# Fitting a nanobody to a Crp/Fnr family regulator

How does a binder cover greasy helices while also satisfying the charged side chains and backbone groups beside them? That is the problem this site on a bacterial Crp/Fnr family transcriptional regulator poses for a nanobody. Every structure here is predicted, and every binding outcome is inferred from those structures rather than measured.

Target sequence: MSAREVQSFLKHSPVFASLPAREIETLSAVVSEDSFRARDYVFMEGDPSLSLCIVKSGRVKIVRHSRAGKDVVLELLGPGELFGGVAVIEKRPYPASAQATEPSVILKLPADAVIGLSERYPTVIKEMALMIGRRLRAAHDSVKSLAVDPVEARLASTLIRLGEREGTRSRQGLTLPFHLTRQGLADMTGTTVETTIRVLSRWLKDGLILDEGGRLILTDLESLRALAQGEEA

Starting nanobody: EVQLVESGGGLVKPGGSLRLSCAASGFTFSTRFMFWFRQAPGKEREFVSAITRSGSTVYADSVKGRFTISRDNAKNSLYLQMNSLRAEDTAVYYCVTVDGAGVVGGPYWGQGTLVTVSS

Folding the sequences together gives this model.
């Protein structure tokens, strides 16, 4: 990986894009790149927060492990998205694990470099706060849905959120960008794999979604939005 | 458990001022990235301001120069001083924290305090 390639990537990141070219050059010289296979951990909950991470390619899920052995997926991150940065700024251990869901390349920015840069350039903190604000809104809606909605509502809300964030629109509907396993969806919605399979099978039969080559397509967004809102029969 | 309790909302005339407070408990307040968000009727929640562990502050453009975020680590309290209030500042204001890997580990929101700016 060349310094020029890293510099180009950093210039396209909202957090770093407005920094002076000299600072980008300095930062790029200390960035490292690691490759991960599907299911490899980038870091584990409780690890020292030694790096701010950016997805260069692939996909990473952020997971909290429960004492009951069930994993809860908190975030699904794609290319260009940052993770671990708040732990670095706050000088605290990572509060969750990061796991590649497919072959992934992760850029790692050393904690000391990130902290120093954030102290010199308020735009780093501003852009991180804006990024966090967008994610906080999404996480809040997901938590609220679990508190008041039936399983179907939680699944619908989750699929719509993923599709709107990461999906591709077409005449058929909103195509999700990943192979979402039934277990992965169950973990994200706080339900069982059996229940997830049963609900998705019903939606496939009823035409609310399609499964094309292992990718889900949200074909009836109005019906799915109504389910997500918990509308009465 | 993490608790965030906002107070200080109320009715105020345009051009007026209010100071919001957020009492925090159940976590080490002094090390946390703290936020104010707001939600106007019929609108999505939006970012208002943030303050880091070291005291660096960030503001949404719509409130910059009128609002001041601050923290008192000895009292485990977060504040928002709102000056030159406008009708468009009418919203429920929320105190928010995260546990350090971005939103990872569950964002924690207060119940909110209503601010109404009306003549």
């Amino acid at each position: 990986m060349s310094a020029r390639e890293v510099q180009s990537f950093l210039k396209h990141s909202p957090v770093f894009a407005s920094l002076p070219a000299r600072e980008i050059e300095t930062l790029s010289a200390v960035v490292s790149e690691d490759s991960f296979r599907a299911r490899d951990y980038v870091f584990m909950e409780g690890d020292p927060s030694l790096s701010l991470c950016i997805v260069k390619s692939g996909r990473v899920k952020i997971v909290r492990h429960s004492r009951a052995g069930k994993d809860v997926v908190l975030e699904l991150l794609g290319p260009g998205e940052l993770f671990g940065g708040v732990a670095v700024i706050e000088k605290r251990p990572y509060p969750a694990s990061a796991q590649a869901t497919e072959p992934s390349v992760i850029l790692k920015l050393p904690a000391d470099a990130v902290i120093g840069l954030s102290e010199r350039y308020p735009t780093v903190i501003k852009e991180m706060a804006l990024m966090i604000g967008r994610r906080l809104r999404a996480a809040h809606d997901s938590v609220k849905s679990l508190a008041v909605d039936p399983v179907e509502a939680r699944l619908a809300s989750t699929l719509i959120r993923l599709g709107e964030r990461e999906g591709t629109r077409s005449r058929q509907g909103l195509t999700l960008p990943f192979h979402l396993t039934r277990q992965g969806l169950a973990d994200m919605t706080g339900t069982t794999v059996e229940t997830t399979i049963r609900v998705l099978s019903r939606w496939l039969k009823d035409g609310l979604i399609l499964d094309e080559g292992g990718r889900l397509i949200l074909t009836d967004l109005e019906s799915l939005r109504a389910l997500a809102q918990g509308e009465e029969a | 458990e993490v608790q965030l309790v906002e107070s200080g909302g109320g009715l105020v005339k345009p051009g007026g001022s209010l100071r919001l407070s957020c009492a925090a408990s159940g976590f080490t307040f002094s090390t946390r990235f703290m936020f104010w968000f707001r939600q106007a009727p019929g609108k999505e929640r939006e970012f208002v301001s943030a303050i880091t562990r070291s005291g660096s502050t960030v503001y949404a453009d719509s409130v910059k120069g009128r609002f001041t975020i601050s923290r008192d680590n000895a009292k485990n309290s977060l504040y928002l001083q709102m000056n030159s209030l406008r009708a468009e500042d009418t919203a429920v204001y929320y105190c928010v924290t995260v546990d350090g890997a971005g939103v990872v580990g569950g964002p924690y929101w207060g119940q909110g305090t209503l601010v109404t700016v009306s003549s």

Numbering is sequential along each chain, with no antibody scheme. Substitutions are always in the nanobody, and each variant is built on and compared with the baseline, the best design so far.

## The binding loops and the target's charged patches

Problem: Do Arg53Lys in CDR2 and Val104Glu and Gly105Leu in CDR3 together weaken or strengthen binding?

Solution: Neither; predicted binding is about steady, and the baseline stays. Arg53 sits near the like-charged target Lys91, whereas Lys53 hydrogen-bonds to the backbone of target Glu90. Position 104 trades target Leu74 and Ala96 for Leu136, and Leu105 rests against target Arg64 and Leu74, which glycine only grazes. Gains and losses may cancel.

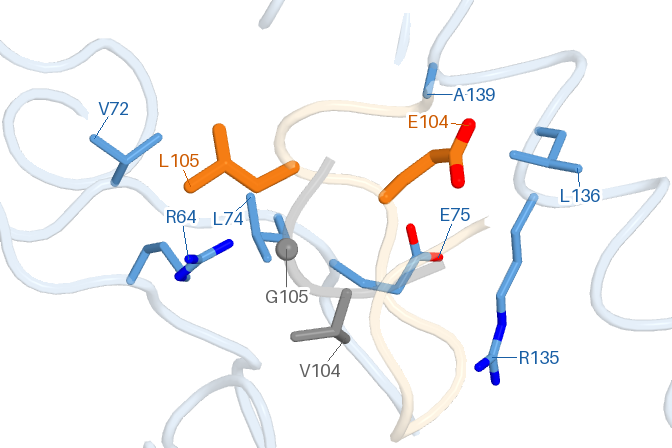
Val104Glu and Gly105Leu, with old side chains gray, new ones orange, and target residues including Arg64, Leu74 and Leu136 blue. Dashes in these pictures mark polar contacts in a single prediction; the text follows the consensus of the predictions, so the two can differ.

Problem: Are Phe35Tyr in CDR1 and Asp99Arg and Pro107Gln in CDR3 likely to make the binder stickier?

Solution: No, it is predicted to be less sticky, and the variant is dropped. It cannot be placed reliably, so only the old contacts offer clues. Phe35 lies against target Ala129, Ile132 and Leu136, Pro107 meets target Leu136 and Ala139, and Asp99 forms a salt bridge with target Arg64. Added polarity on the helix or the reversed charge could be responsible.

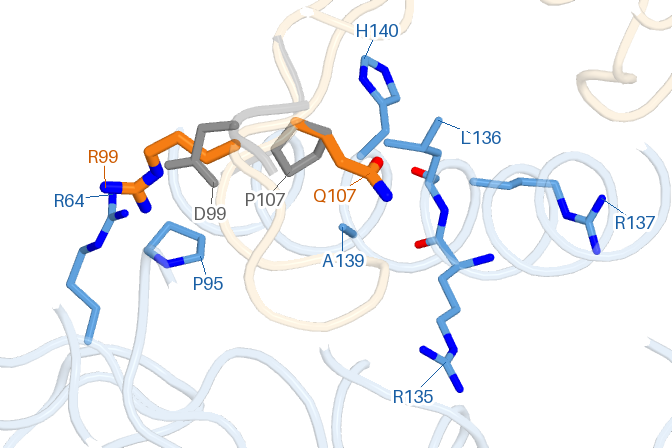
Asp99Arg and Pro107Gln laid onto the baseline's pose, near target Arg64, Pro95 and Leu136.

Problem: How do Phe33Asn in CDR1 and Arg53Val rate as a modification to binding?

Solution: Harmful, the prediction says, and neither is kept. In the baseline, Phe33 covers target Val86 and Ile132 while its backbone bonds to target Glu90. The variant has no dependable bound structure, but losing the ring plausibly outweighs any relief of repulsion between Arg53 and target Lys91.

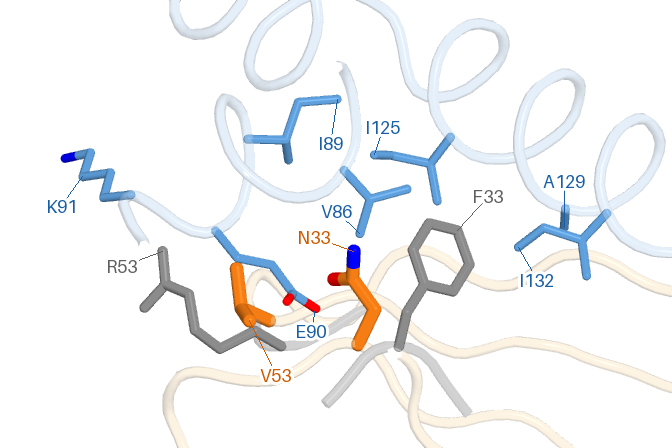
Phe33Asn and Arg53Val with target Val86, Glu90, Lys91 and Ile132.

## The helix around target Ile125 and the strand around target Glu75

Problem: Judge the variant with Ser56Ile in CDR2 and Asp99Glu and Val103Asn in CDR3: does binding drop?

Solution: No, predicted binding climbs, and all three enter the baseline. Ile56 reaches target Ile125, where serine has no lasting contact. Glu99 keeps the contacts with target Arg64 and Pro95 and adds a backbone hydrogen bond to target Arg92.

Val103 simply leans on target Glu75, Arg135 and Leu136. Asn103 bonds through its backbone to target Glu75 and through its side chain to the backbone of target Leu82. Neighbouring Val104 also gains a backbone bond to that glutamate, though framework Arg45 loses its bond to target His140. This variant alone cannot divide the credit.

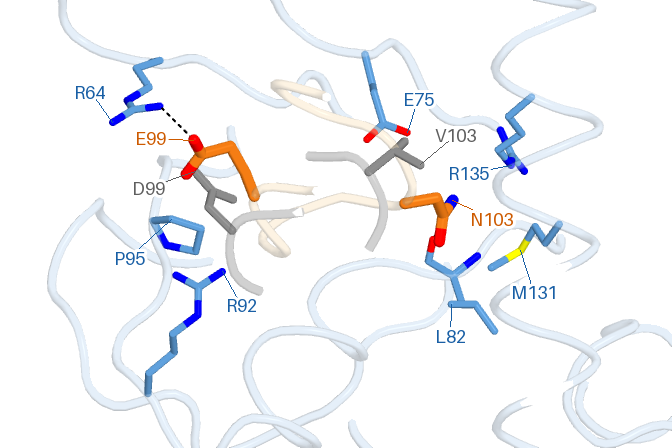
Val103Asn and Asp99Glu near target Arg64, Glu75, Leu82 and Arg92, with the old binder laid onto the new pose.

Problem: Does Ile56Asn weaken or strengthen binding?

Solution: It weakens predicted binding, so Ile56 stays. Asparagine is similar in size but only brushes target Ile125, which isoleucine sits firmly against. This spot appears to reward hydrophobic contact.

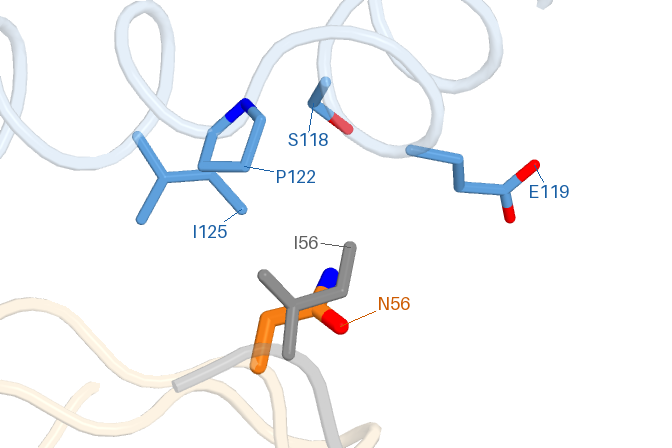
Ile56Asn beside target Pro122 and Ile125.

Problem: Is Asn103Val likely to make the binder stickier?

Solution: No, it is expected to be less sticky, and Asn103 stays. Valine touches target Ile132 and Leu136, but the hydrogen bonds to target Glu75 and Leu82 vanish, as does the backbone bond made by Val104. This reversal isolates the value of asparagine, whose amide probably pins the loop where its backbone can bond too.

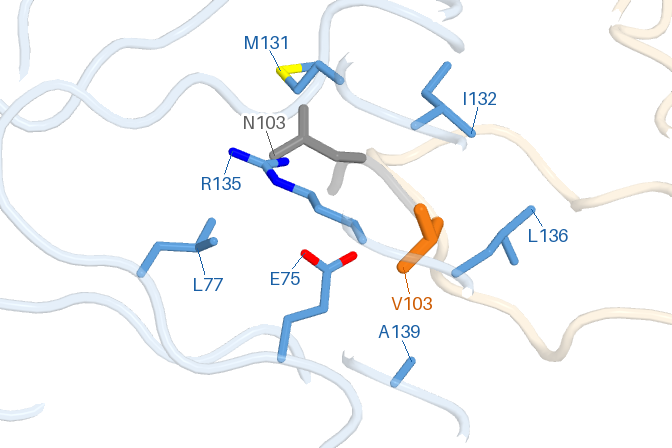
Asn103Val among target Glu75, Ile132, Arg135 and Leu136.

## CDR3 and the neighbouring loops

Problem: How do Arg53Glu and the CDR3 substitutions Val98Tyr and Gly102Phe rate as a modification?

Solution: Very harmful, by prediction, and the baseline stands. In that baseline Arg53 bonds to the backbone of target Glu90, Val98 lightly touches target Val86 and Ile132, and Gly102 skims target Glu75 and Gly84, among others. There may be no room for two aromatic rings, and Glu53 could repel target Glu90, but the variant yields no trustworthy placement to check either idea.

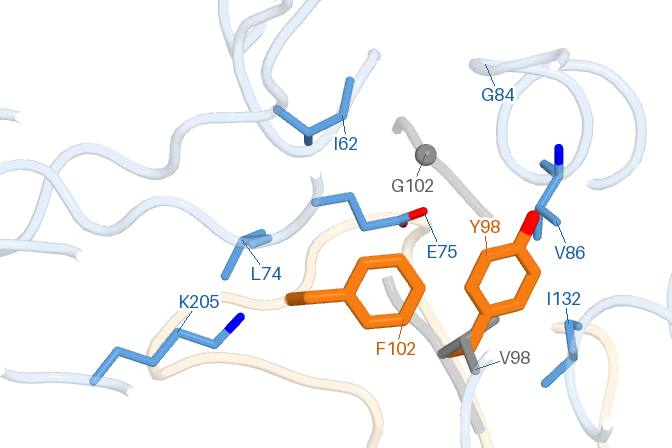
Gly102Phe and Val98Tyr laid onto the baseline's pose, near target Glu75, Gly84, Val86 and Ile132.

Problem: Judge the variant with Thr31Asn in CDR1 and Glu99Trp: does binding drop?

Solution: Yes, computed binding drops sharply, and neither is kept. Thr31 makes only glancing contact with target Glu90 and Arg92, while Glu99 engages target Arg64, Arg92 and Pro95. The bulky tryptophan is therefore the likelier cause, although it is not tested alone and the variant's position on the target is uncertain.

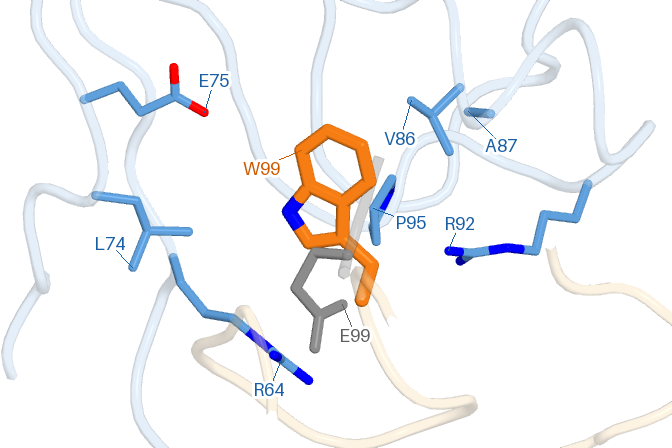
Glu99Trp laid onto the baseline's pose, near target Arg64, Arg92 and Pro95.

Problem: Does Thr52Asn in CDR2 weaken or strengthen binding?

Solution: It strengthens modelled binding and joins the baseline. Both side chains rest on target Ile125, so the local contact does not explain the gain. Elsewhere, Phe33 picks up target Ala129, and Gly102 forms a backbone-to-backbone hydrogen bond with target Gly84, suggesting a small shift in how the nanobody sits.

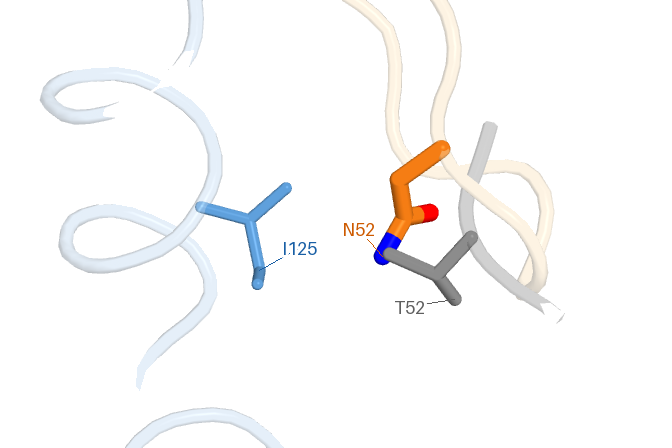
Thr52Asn beside target Ile125.

## The loop around target Arg92

Problem: Is Glu99Tyr likely to make the binder stickier?

Solution: No, it is predicted to be far less sticky, and Glu99 stays. In this baseline, Glu99 retains its backbone bond to target Arg92 but no longer shows the salt bridge. Tyrosine, like arginine and tryptophan before it, comes with no reliable bound structure, so bulk seems a better explanation than lost charge.

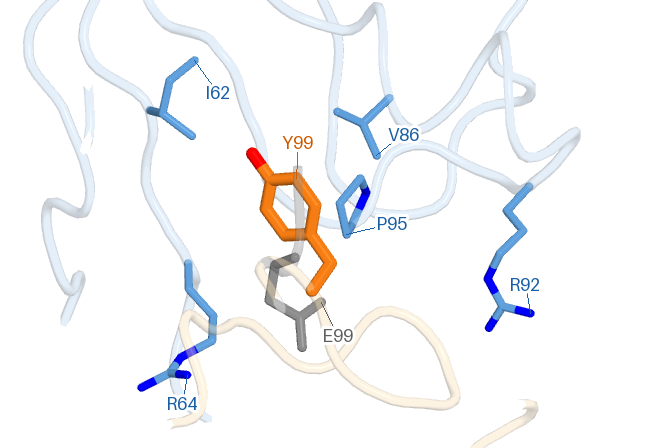
Glu99Tyr with target Arg64, Val86, Arg92 and Pro95.

Problem: How does Arg32Lys in CDR1 rate as a modification?

Solution: Strongly harmful in the prediction, so Arg32 remains. Arginine sits near the like-charged target Arg92, while lysine gains a salt bridge with target Glu90, and Val104 adds contact with target Ala139. These apparent gains do not account for the result. The bond between Gly102 and target Gly84 disappears, which may mean that the new pairing disturbs CDR3.

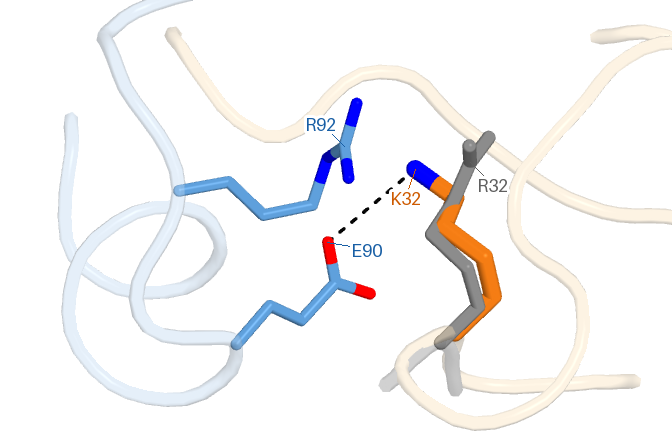
Arg32Lys with target Glu90 and Arg92.

## The CDR3 tip and the helix around target Ile132

Problem: Judge the variant with Val58Asp in CDR2 and Val104Leu: does binding drop?

Solution: Yes, predicted binding falls steeply, and the variant is set aside. Val58 lies against target Lys126 and Leu130, and Val104 against target Ile132, Arg135 and Leu136. Aspartate may be costly to bury, or leucine may fit poorly. With no credible model of the complex, the cause stays open.

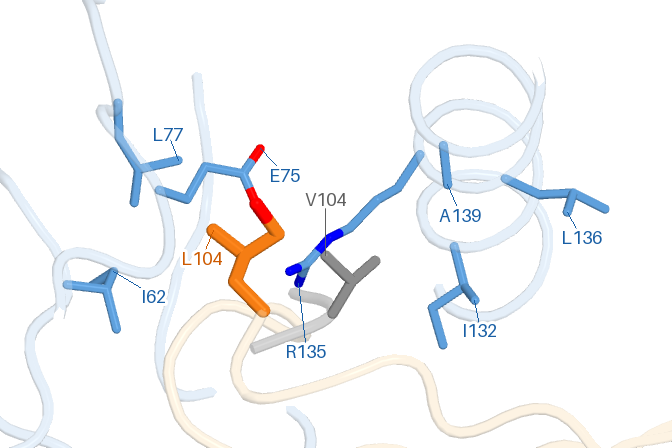
Val104Leu among target Glu75, Ile132, Arg135 and Leu136.

Problem: Do Arg32Ser, Arg53Leu and Asn103Asp weaken or strengthen binding?

Solution: They greatly weaken predicted binding, and none is kept. Ser32 replaces a charge repulsion with a hydrogen bond to target Arg92, and Leu53 trades the bond to target Glu90 for contact with target Ile89. Asp103 has no stable contact, and the backbone bonds from Glu99 and Gly102 are lost. Unlike asparagine, aspartate cannot donate a side-chain hydrogen bond to the backbone of target Leu82, which may release the loop. Losing Arg32 could also contribute.

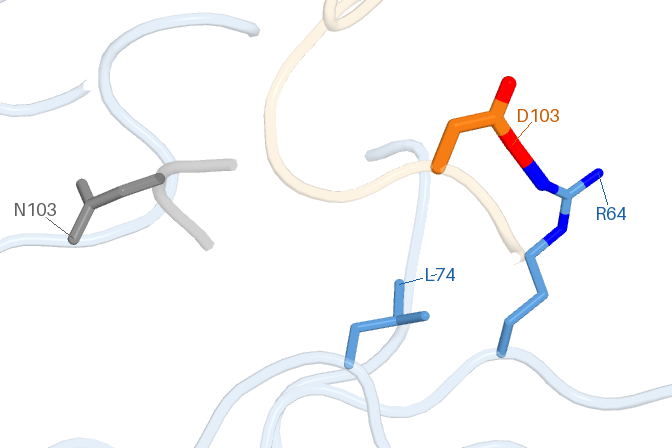
Asn103Asp with target Arg64 and Leu74, the old binder laid onto the new pose.

Problem: Are Glu99Ser and Val104Ile likely to make the binder stickier?

Solution: Yes, it is predicted to be stickier, and both enter the baseline. Ser99 keeps the backbone bond to target Arg92, so that bond needs no acidic side chain. Ile104 keeps the backbone bond to target Glu75 and the contacts with target Ile132 and Leu136, but loses target Arg135. A smaller residue at 99 or more hydrocarbon at 104 might help, though the contacts do not settle which.

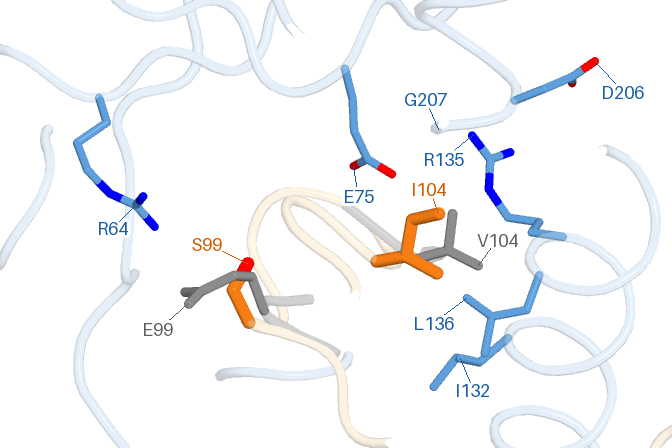
Val104Ile and Glu99Ser near target Arg64, Glu75, Ile132 and Leu136, with the old binder laid onto the new pose.

## What this target wants

The best design carries Thr52Asn, Ser56Ile, Asp99Ser, Val103Asn and Val104Ile. It is predicted to bind far better than the start, and its interface is modelled with confidence.

Final sequence: EVQLVESGGGLVKPGGSLRLSCAASGFTFSTRFMFWFRQAPGKEREFVSAINRSGITVYADSVKGRFTISRDNAKNSLYLQMNSLRAEDTAVYYCVTVSGAGNIGGPYWGQGTLVTVSS

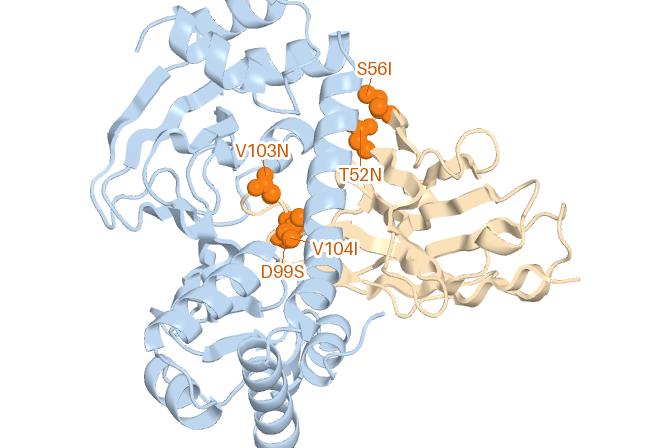
The whole final complex, with the target pale blue, the binder pale orange, and side chains that differ from the start as orange spheres.

The predictions favor hydrophobic cover for the target helix from Ile125 to Leu136, supplied by the binder's Phe33, Phe35, Ile56, Val58, Val98, Ile104 and Pro107, along with framework Phe37, Phe47 and Trp109. Most of these are supported by contacts or grouped substitutions rather than individual tests.

They also favor a CDR3 held by hydrogen bonds, with a modestly sized residue such as serine at 99, glycine at 102 and a neutral amide at 103. Asparagine is preferred at binder position 52 and arginine at 32, although their own contacts do not show why.

In the binder, the predictions argue against an aromatic ring at 99, asparagine at 56, valine at 103 and even the conservative lysine at 32. Less certainly, they disfavor aspartate at 58 or 103, rings at 98 or 102, and more polar replacements for Phe33, Phe35 and Pro107.